Reshaping a nanobody against a tail fiber assembly protein

The target was a tail fiber assembly protein from Enterobacterales, or possibly one domain of it.

Target sequence: MKLTDENKRKPVITLHSIMEGSSSITQVFYDEDGDWQFFDSEIISETDYMVVGVNQIISVDNSLLFLPDMSLGEKVQRTSKSGGWEKF

Starting binder, a 118-residue nanobody: QVQLQESGGGLVQPGGSLRLSCAASGSTFRIRAIGWYRQVPGKERELVATIFRRGIPAFADSARGRFTISRGNAKNTVYLQMNNLKPEDTAVYYCWSSVYEEGYSETWGQGTQVTVSS

A model of the two together, with the target as the first chain:
């Protein structure tokens, strides 16, 4: 599944810190239920979880256009915003 | 096929609380995520809250800290508890679900009006 092929309003999980720009996306999950999750590599408080549309997460980080095609249950990470995505 | 029916809308004063219900029926085993959008006339539908299949609740920024979302015991009903309501929360609230049938799709309820006014 390519993120860019999803419905633009499909809900995805992310963090408040990512949406406000104080953190950046370094981990992406396409879970077994077909739901997308976008995290930094920090310890997550439950109050930090946010839901946004696919178009919203792409608008805060255009590098997501370069995500690989992901199968259910796959996860990828990178060391920095300019780095390539690697399965882990 | 999945059908969604909302209830619980109404008129409430600023600072008040309201609980919306969304009852799912039909092929409910095909539901992946279920949640709420809202629409103010002349604007597009806006995401409010979603509960994912594993029971993880997540909220849009406008709802964060004021709203909660939960499943009922039978898991075919989803509740949106709205606290500290503001006039800006006035909208038609739609239940929404992601559905897996012949590929990924979505289904919508008919909407329930929430009006926050003194």
């Amino acid at each position: 599944m390519k993120l860019t092929d999803e419905n633009k309003r499909k809900p995805v999980i992310t963090l408040h810190s990512i949406m406000e720009g104080s953190s950046s996306i370094t981990q992406v999950f396409y879970d077994e239920d077909g739901d997308w999750q976008f995290f930094d590599s920090e310890i997550i408080s439950e109050t930090d979880y946010m839901v946004v549309g696919v178009n919203q997460i792409i608008s805060v980080d255009n590098s997501l256009l370069f995500l690989p095609d992901m199968s259910l249950g796959e996860k990828v990470q990178r060391t920095s915003k300019s780095g390539g995505w690697e399965k882990f | 096929q999945v059908q969604l029916q909302e209830s619980g809308g109404g008129l409430v004063q600023p600072g008040g609380s309201l609980r919306l219900s969304c009852a799912a029926s039909g092929s409910t085993f095909r539901i992946r995520a279920i949640g709420w959008y809202r629409q103010v006339p002349g604007k597009e539908r806006e995401l409010v809250a979603t509960i994912f299949r594993r029971g993880i609740p997540a909220f849009a920024d406008s709802a964060r800290g004021r709203f909660t979302i939960s499943r009922g015991n039978a898991k075919n009903t989803v509740y949106l508890q709205m606290n500290n309501l503001k006039p800006e929360d006035t909208a038609v609230y739609y239940c929404w679900s992601s559905v897996y049938e012949e590929g990924y799709s979505e289904t919508w309820g008919q909407g329930t009006q929430v009006t926050v006014s003194s």

The site combined strands carrying the target's P11, I13 and Y49 to V52 with a basic loop at R9 and K10, an acidic turn around D33 and D35, and helical residues including H16 and E46. Numbering is sequential along each chain and follows no antibody scheme.

All structures and binding effects here were computed and would need experiments to confirm them. Each step swapped one or two binder residues and was compared with the baseline, the best design up to that point.

Step 1 was A58G in CDR2, where the alanine rested against the target's V51. Computed binding went down, and the binder could no longer be placed with confidence. Glycine removes a methyl group and loosens the backbone, either of which might have unsettled this contact.

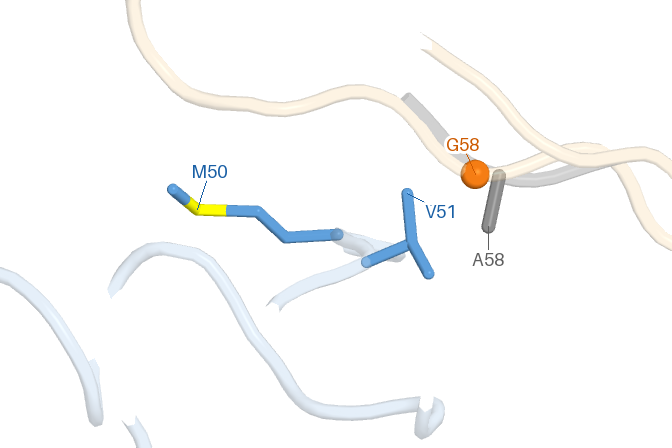
A58G beside the target's M50 and V51, with the old side chain in gray, the new one in orange and target residues in blue. Only one of the repeated predictions is pictured each time, with dashes for its possible hydrogen bonds; the discussion ignores those that don't recur across predictions.

Step 2, R32Y, replaced a CDR1 arginine that just grazed the target's D33. The design scored far below the baseline and gave no reliable model of the complex. A positive charge may have mattered beside this acidic turn, or the rigid ring may have fitted poorly.

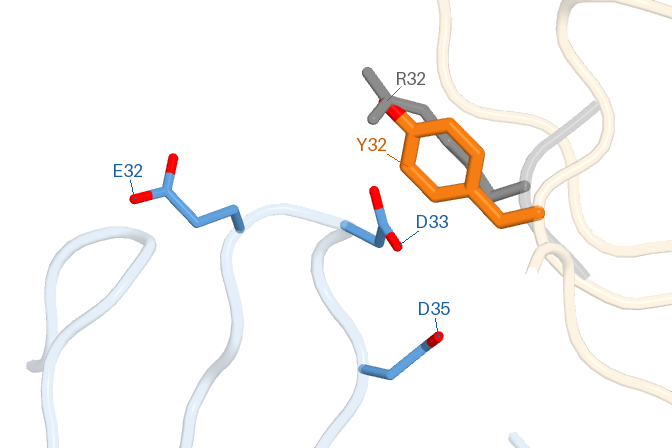
R32Y with the target's E32, D33 and D35.

Step 3 made P57R in CDR2, where the proline had no lasting contact with the target. The modelled interface improved greatly, and this became the baseline. R57 itself only brushed the target's Y49, but the binder's I56 now packed against I13, A58 reached Y49, and E44 formed a salt bridge with K8. Removing proline may have let the loop settle, while the new charge may have suited the target's nearby E46.

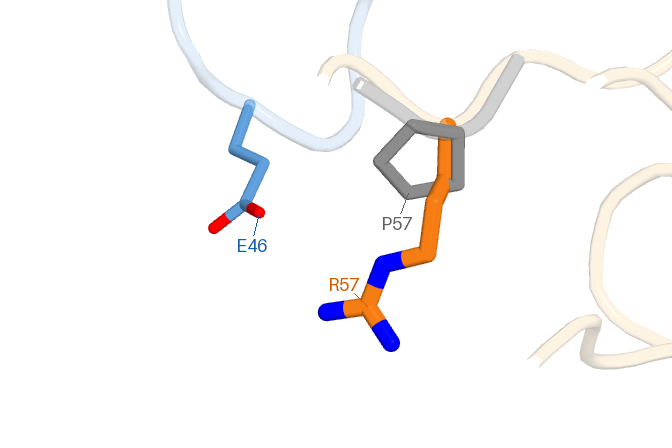
P57R with the target's E46.

In step 4, Y104L replaced a CDR3 tyrosine that lay against the target's K10 and G34 and hydrogen-bonded to D35. The result was expected to be a weaker binder. Leucine made only glancing contact with K10, D33 and G34, probably because it lacked both the broad ring and the hydroxyl.

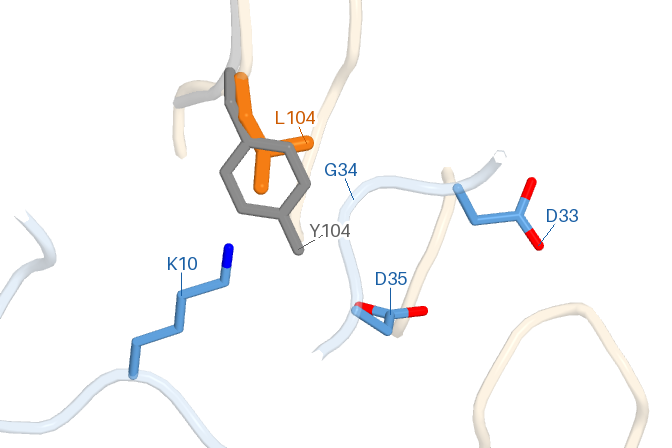
Y104L with the target's K10, D33, G34 and D35.

Step 5 paired R57A with Y100R. R57 lightly touched the target's Y49, while Y100 in CDR3 had no consistent partner. Together the swaps scored below the baseline. A57 still skimmed Y49 and R100 found no partner either, so the contacts neither explained the loss nor showed which swap caused it.

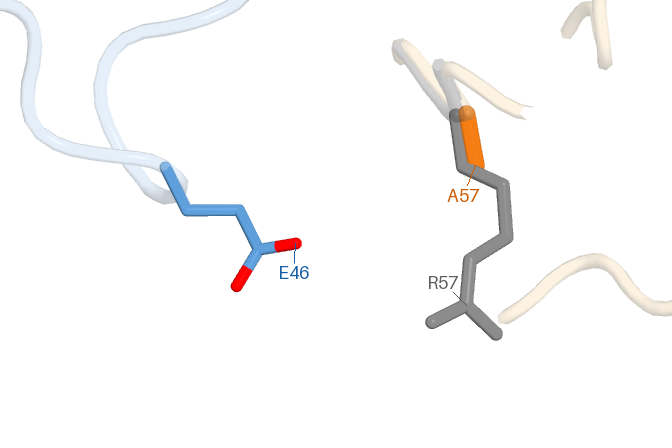
R57A with the target's E46.

Step 6, R30S, changed a CDR1 arginine that made no regular contact with the target. Computed binding stayed about level, and the swap was not kept. Serine was equally uninvolved, suggesting that this charge was dispensable. Elsewhere, the model showed the binder's R57 in a salt bridge with the target's E46.

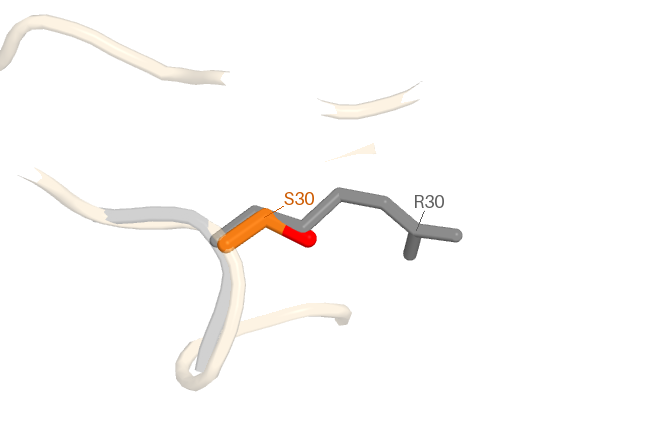
R30S, with no target residue close enough to be drawn.

Step 7 was F52H in CDR2, where the phenylalanine packed against the target's P11, I13, D35 and V51. The modelled interface deteriorated sharply. Histidine kept I13 and hydrogen-bonded to D35 but lost P11 and V51. A new polar bond apparently could not replace a nonpolar ring spanning this patch.

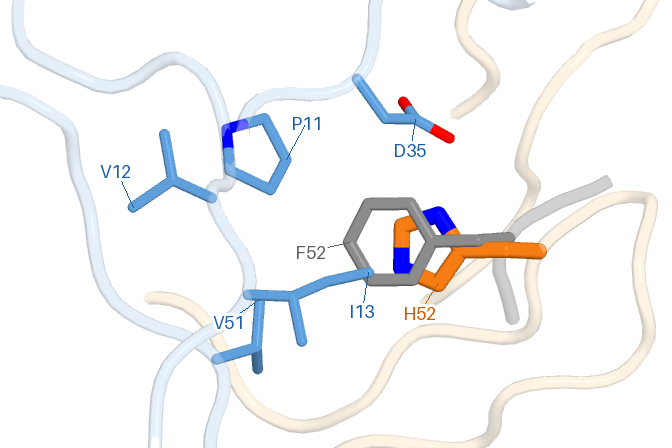
F52H with the target's P11, V12, I13, D35 and V51.

Step 8 tried A58V, at an alanine now nestled against the target's Y49, M50 and V51. Computed binding fell steeply, with no dependable placement of the binder. Branched valine probably crowded the strand. Taken with the glycine result, this suggested a space that suited a single methyl group.

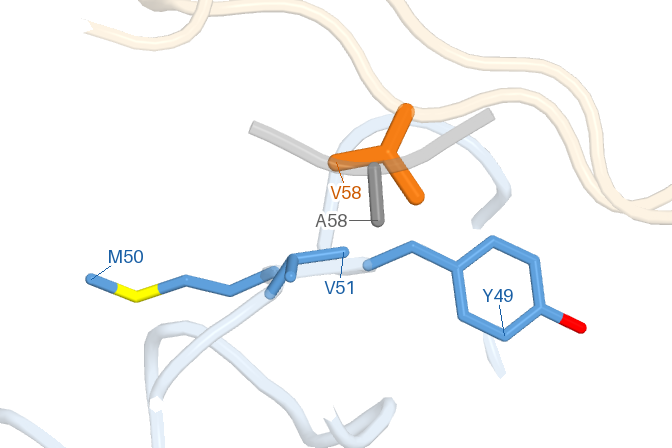
A58V with the target's Y49, M50 and V51.

In step 9, R54S shortened a CDR2 arginine that had formed a salt bridge with the target's D33 at the start but now only skirted D31, D33 and Q37. The design scored above the baseline and replaced it. Serine kept just a faint contact with D33, so no new interaction explained the gain. Perhaps the long, flexible arginine had cost more to accommodate than it returned.

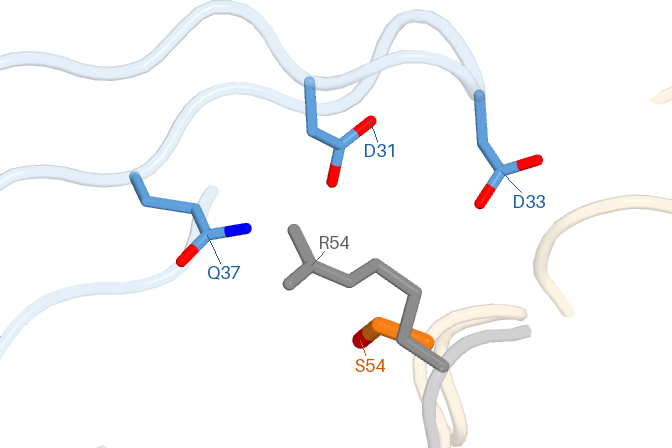
R54S with the target's D31, D33 and Q37.

Step 10 was R32P, at an arginine that by now packed against the target's D33. This design was expected to be a weaker binder. Proline made no stable contact, and the binder's F52 lost its hold on P11. New salt bridges, from the binder's R30 to D33 and R64 to D48, did not compensate, nor did Y37 packing against P11. As with tyrosine, losing the charge or distorting the loop may have been responsible.

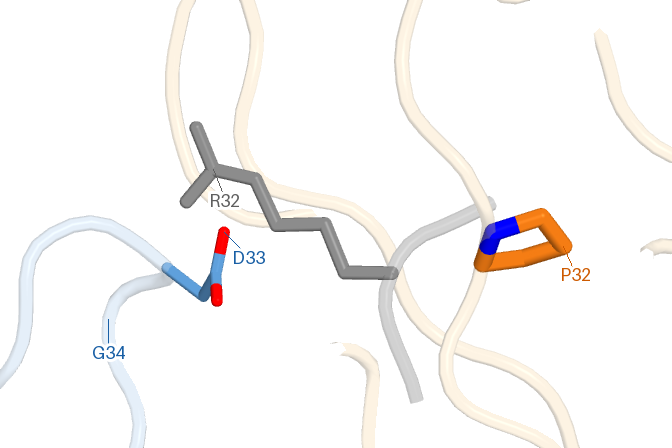
R32P with the target's D33 and G34.

Step 11, T50K, replaced a CDR2 threonine in slight contact with the target's P11 and V51. It scored well below the baseline, and the predicted complex became uncertain. A long, charged side chain was probably hard to bury between two nonpolar residues.

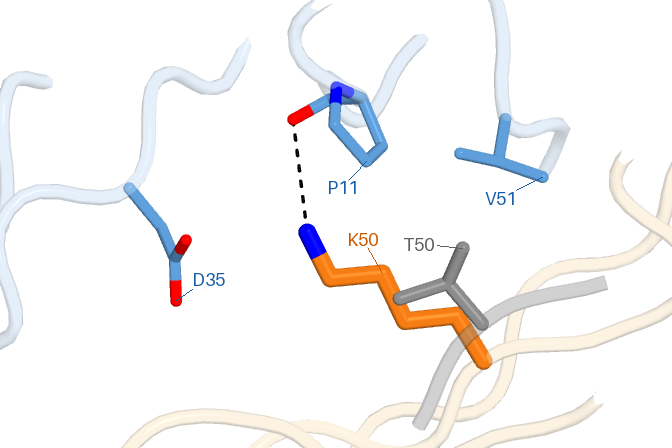
T50K with the target's P11, D35 and V51.

Step 12 made W96Y at the base of CDR3, where the tryptophan rested on the target's P11. The modelled interface was about as good as before, and the baseline stood. Tyrosine also covered P11, suggesting that either aromatic ring could serve. Added contacts from the binder's F59 to the Y49 backbone, R64 to D48 and Y104 to N7 brought no clear benefit.

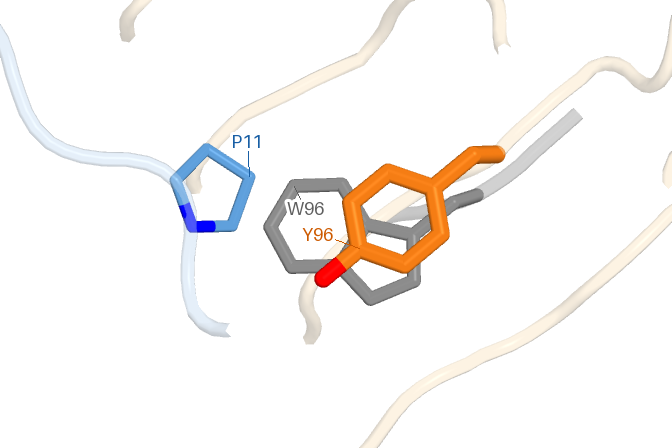
W96Y with the target's P11.

Step 13 combined R32K and F52R. R32 lay against the target's D33, and F52 covered P11, I13, D35 and V51. Computed binding dropped a long way. Both new residues formed salt bridges with D35, and K32 also hydrogen-bonded to the D33 backbone. However, R52 no longer reached P11 or V51, the binder's R53 lost D33, and I56 lost I13. The lost nonpolar packing echoed F52H and was a plausible cause, though the two swaps could not be separated.

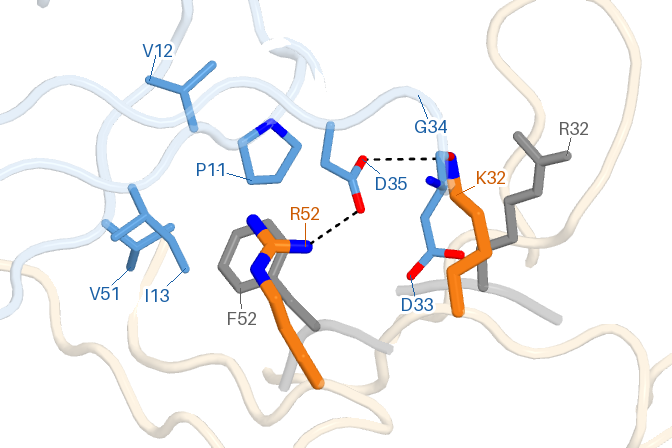
F52R and R32K with the target's P11, V12, I13, D33, G34, D35 and V51.

Step 14 brought T50V and F59L together in CDR2. T50 only grazed the target's P11 and V51, while F59 made a backbone-to-backbone hydrogen bond with V51. The pair was expected to give a stronger binder and became the baseline. V50 packed against both P11 and V51, and L59 kept the backbone bond. Trading threonine's hydroxyl for a methyl plausibly suited the nonpolar patch, but neither swap was tested alone.

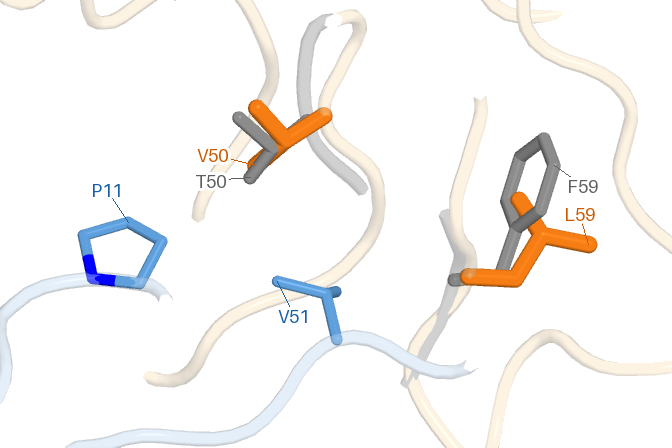
F59L and T50V with the target's P11 and V51.

Step 15, A33S, altered a CDR1 alanine with no persistent target contact. It scored about even with the baseline and was set aside. Serine did hydrogen-bond to the target's D35, but that bond may only have repaid the cost of displacing water.

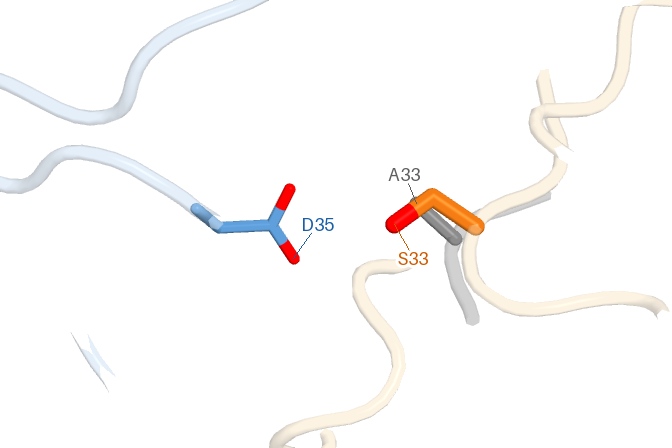
A33S with the target's D35.

Step 16 was L59Y, at the leucine whose backbone bonded to the target's V51. Computed binding was essentially unchanged, so leucine stayed. Tyrosine preserved the same bond, as phenylalanine had, suggesting that this position worked mainly through its backbone.

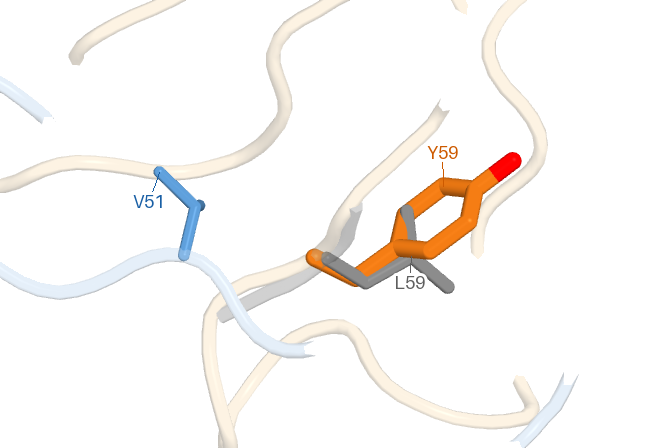
L59Y with the target's V51.

The best design was the one from step 14, carrying T50V, R54S, P57R and F59L, all in CDR2. It scored far above the starting nanobody, and its interface was predicted with confidence.

Final sequence: QVQLQESGGGLVQPGGSLRLSCAASGSTFRIRAIGWYRQVPGKERELVAVIFRSGIRALADSARGRFTISRGNAKNTVYLQMNNLKPEDTAVYYCWSSVYEEGYSETWGQGTQVTVSS

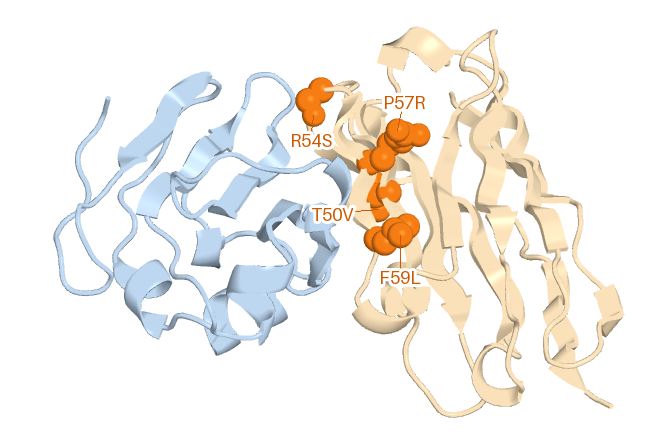
The final complex, with the target in pale blue, the binder in pale orange and the side chains that differ from the start as orange spheres.

For this target, the predictions favored close, nonpolar coverage of P11, I13 and V51. The binder supplied it with phenylalanine at 52, valine at 50 and an aromatic ring at 96, supported by L47 and I56. Along the target's Y49 to V51 strand, they favored alanine at 58 and arginine over proline at 57, within reach of E46. Position 59 held a backbone bond and accepted several large side chains. Untested framework residues completed the interface, with the binder's Y37 and E44 meeting R9, D61 meeting M50, and R64 meeting H16 and T47.

At the acidic turn, the preferred design kept the binder's R32 and R53 paired with the target's D33, and Y104 lying on K10 and bonding to D35. More positive charge was not always useful there, since serine was favored over arginine at 54. The predictions argued against charged or polar replacements at 52, lysine at 50, glycine or valine at 58, tyrosine or proline at 32, and leucine at 104. Above all, they favored keeping the nonpolar packing over trading it for extra hydrogen bonds or salt bridges.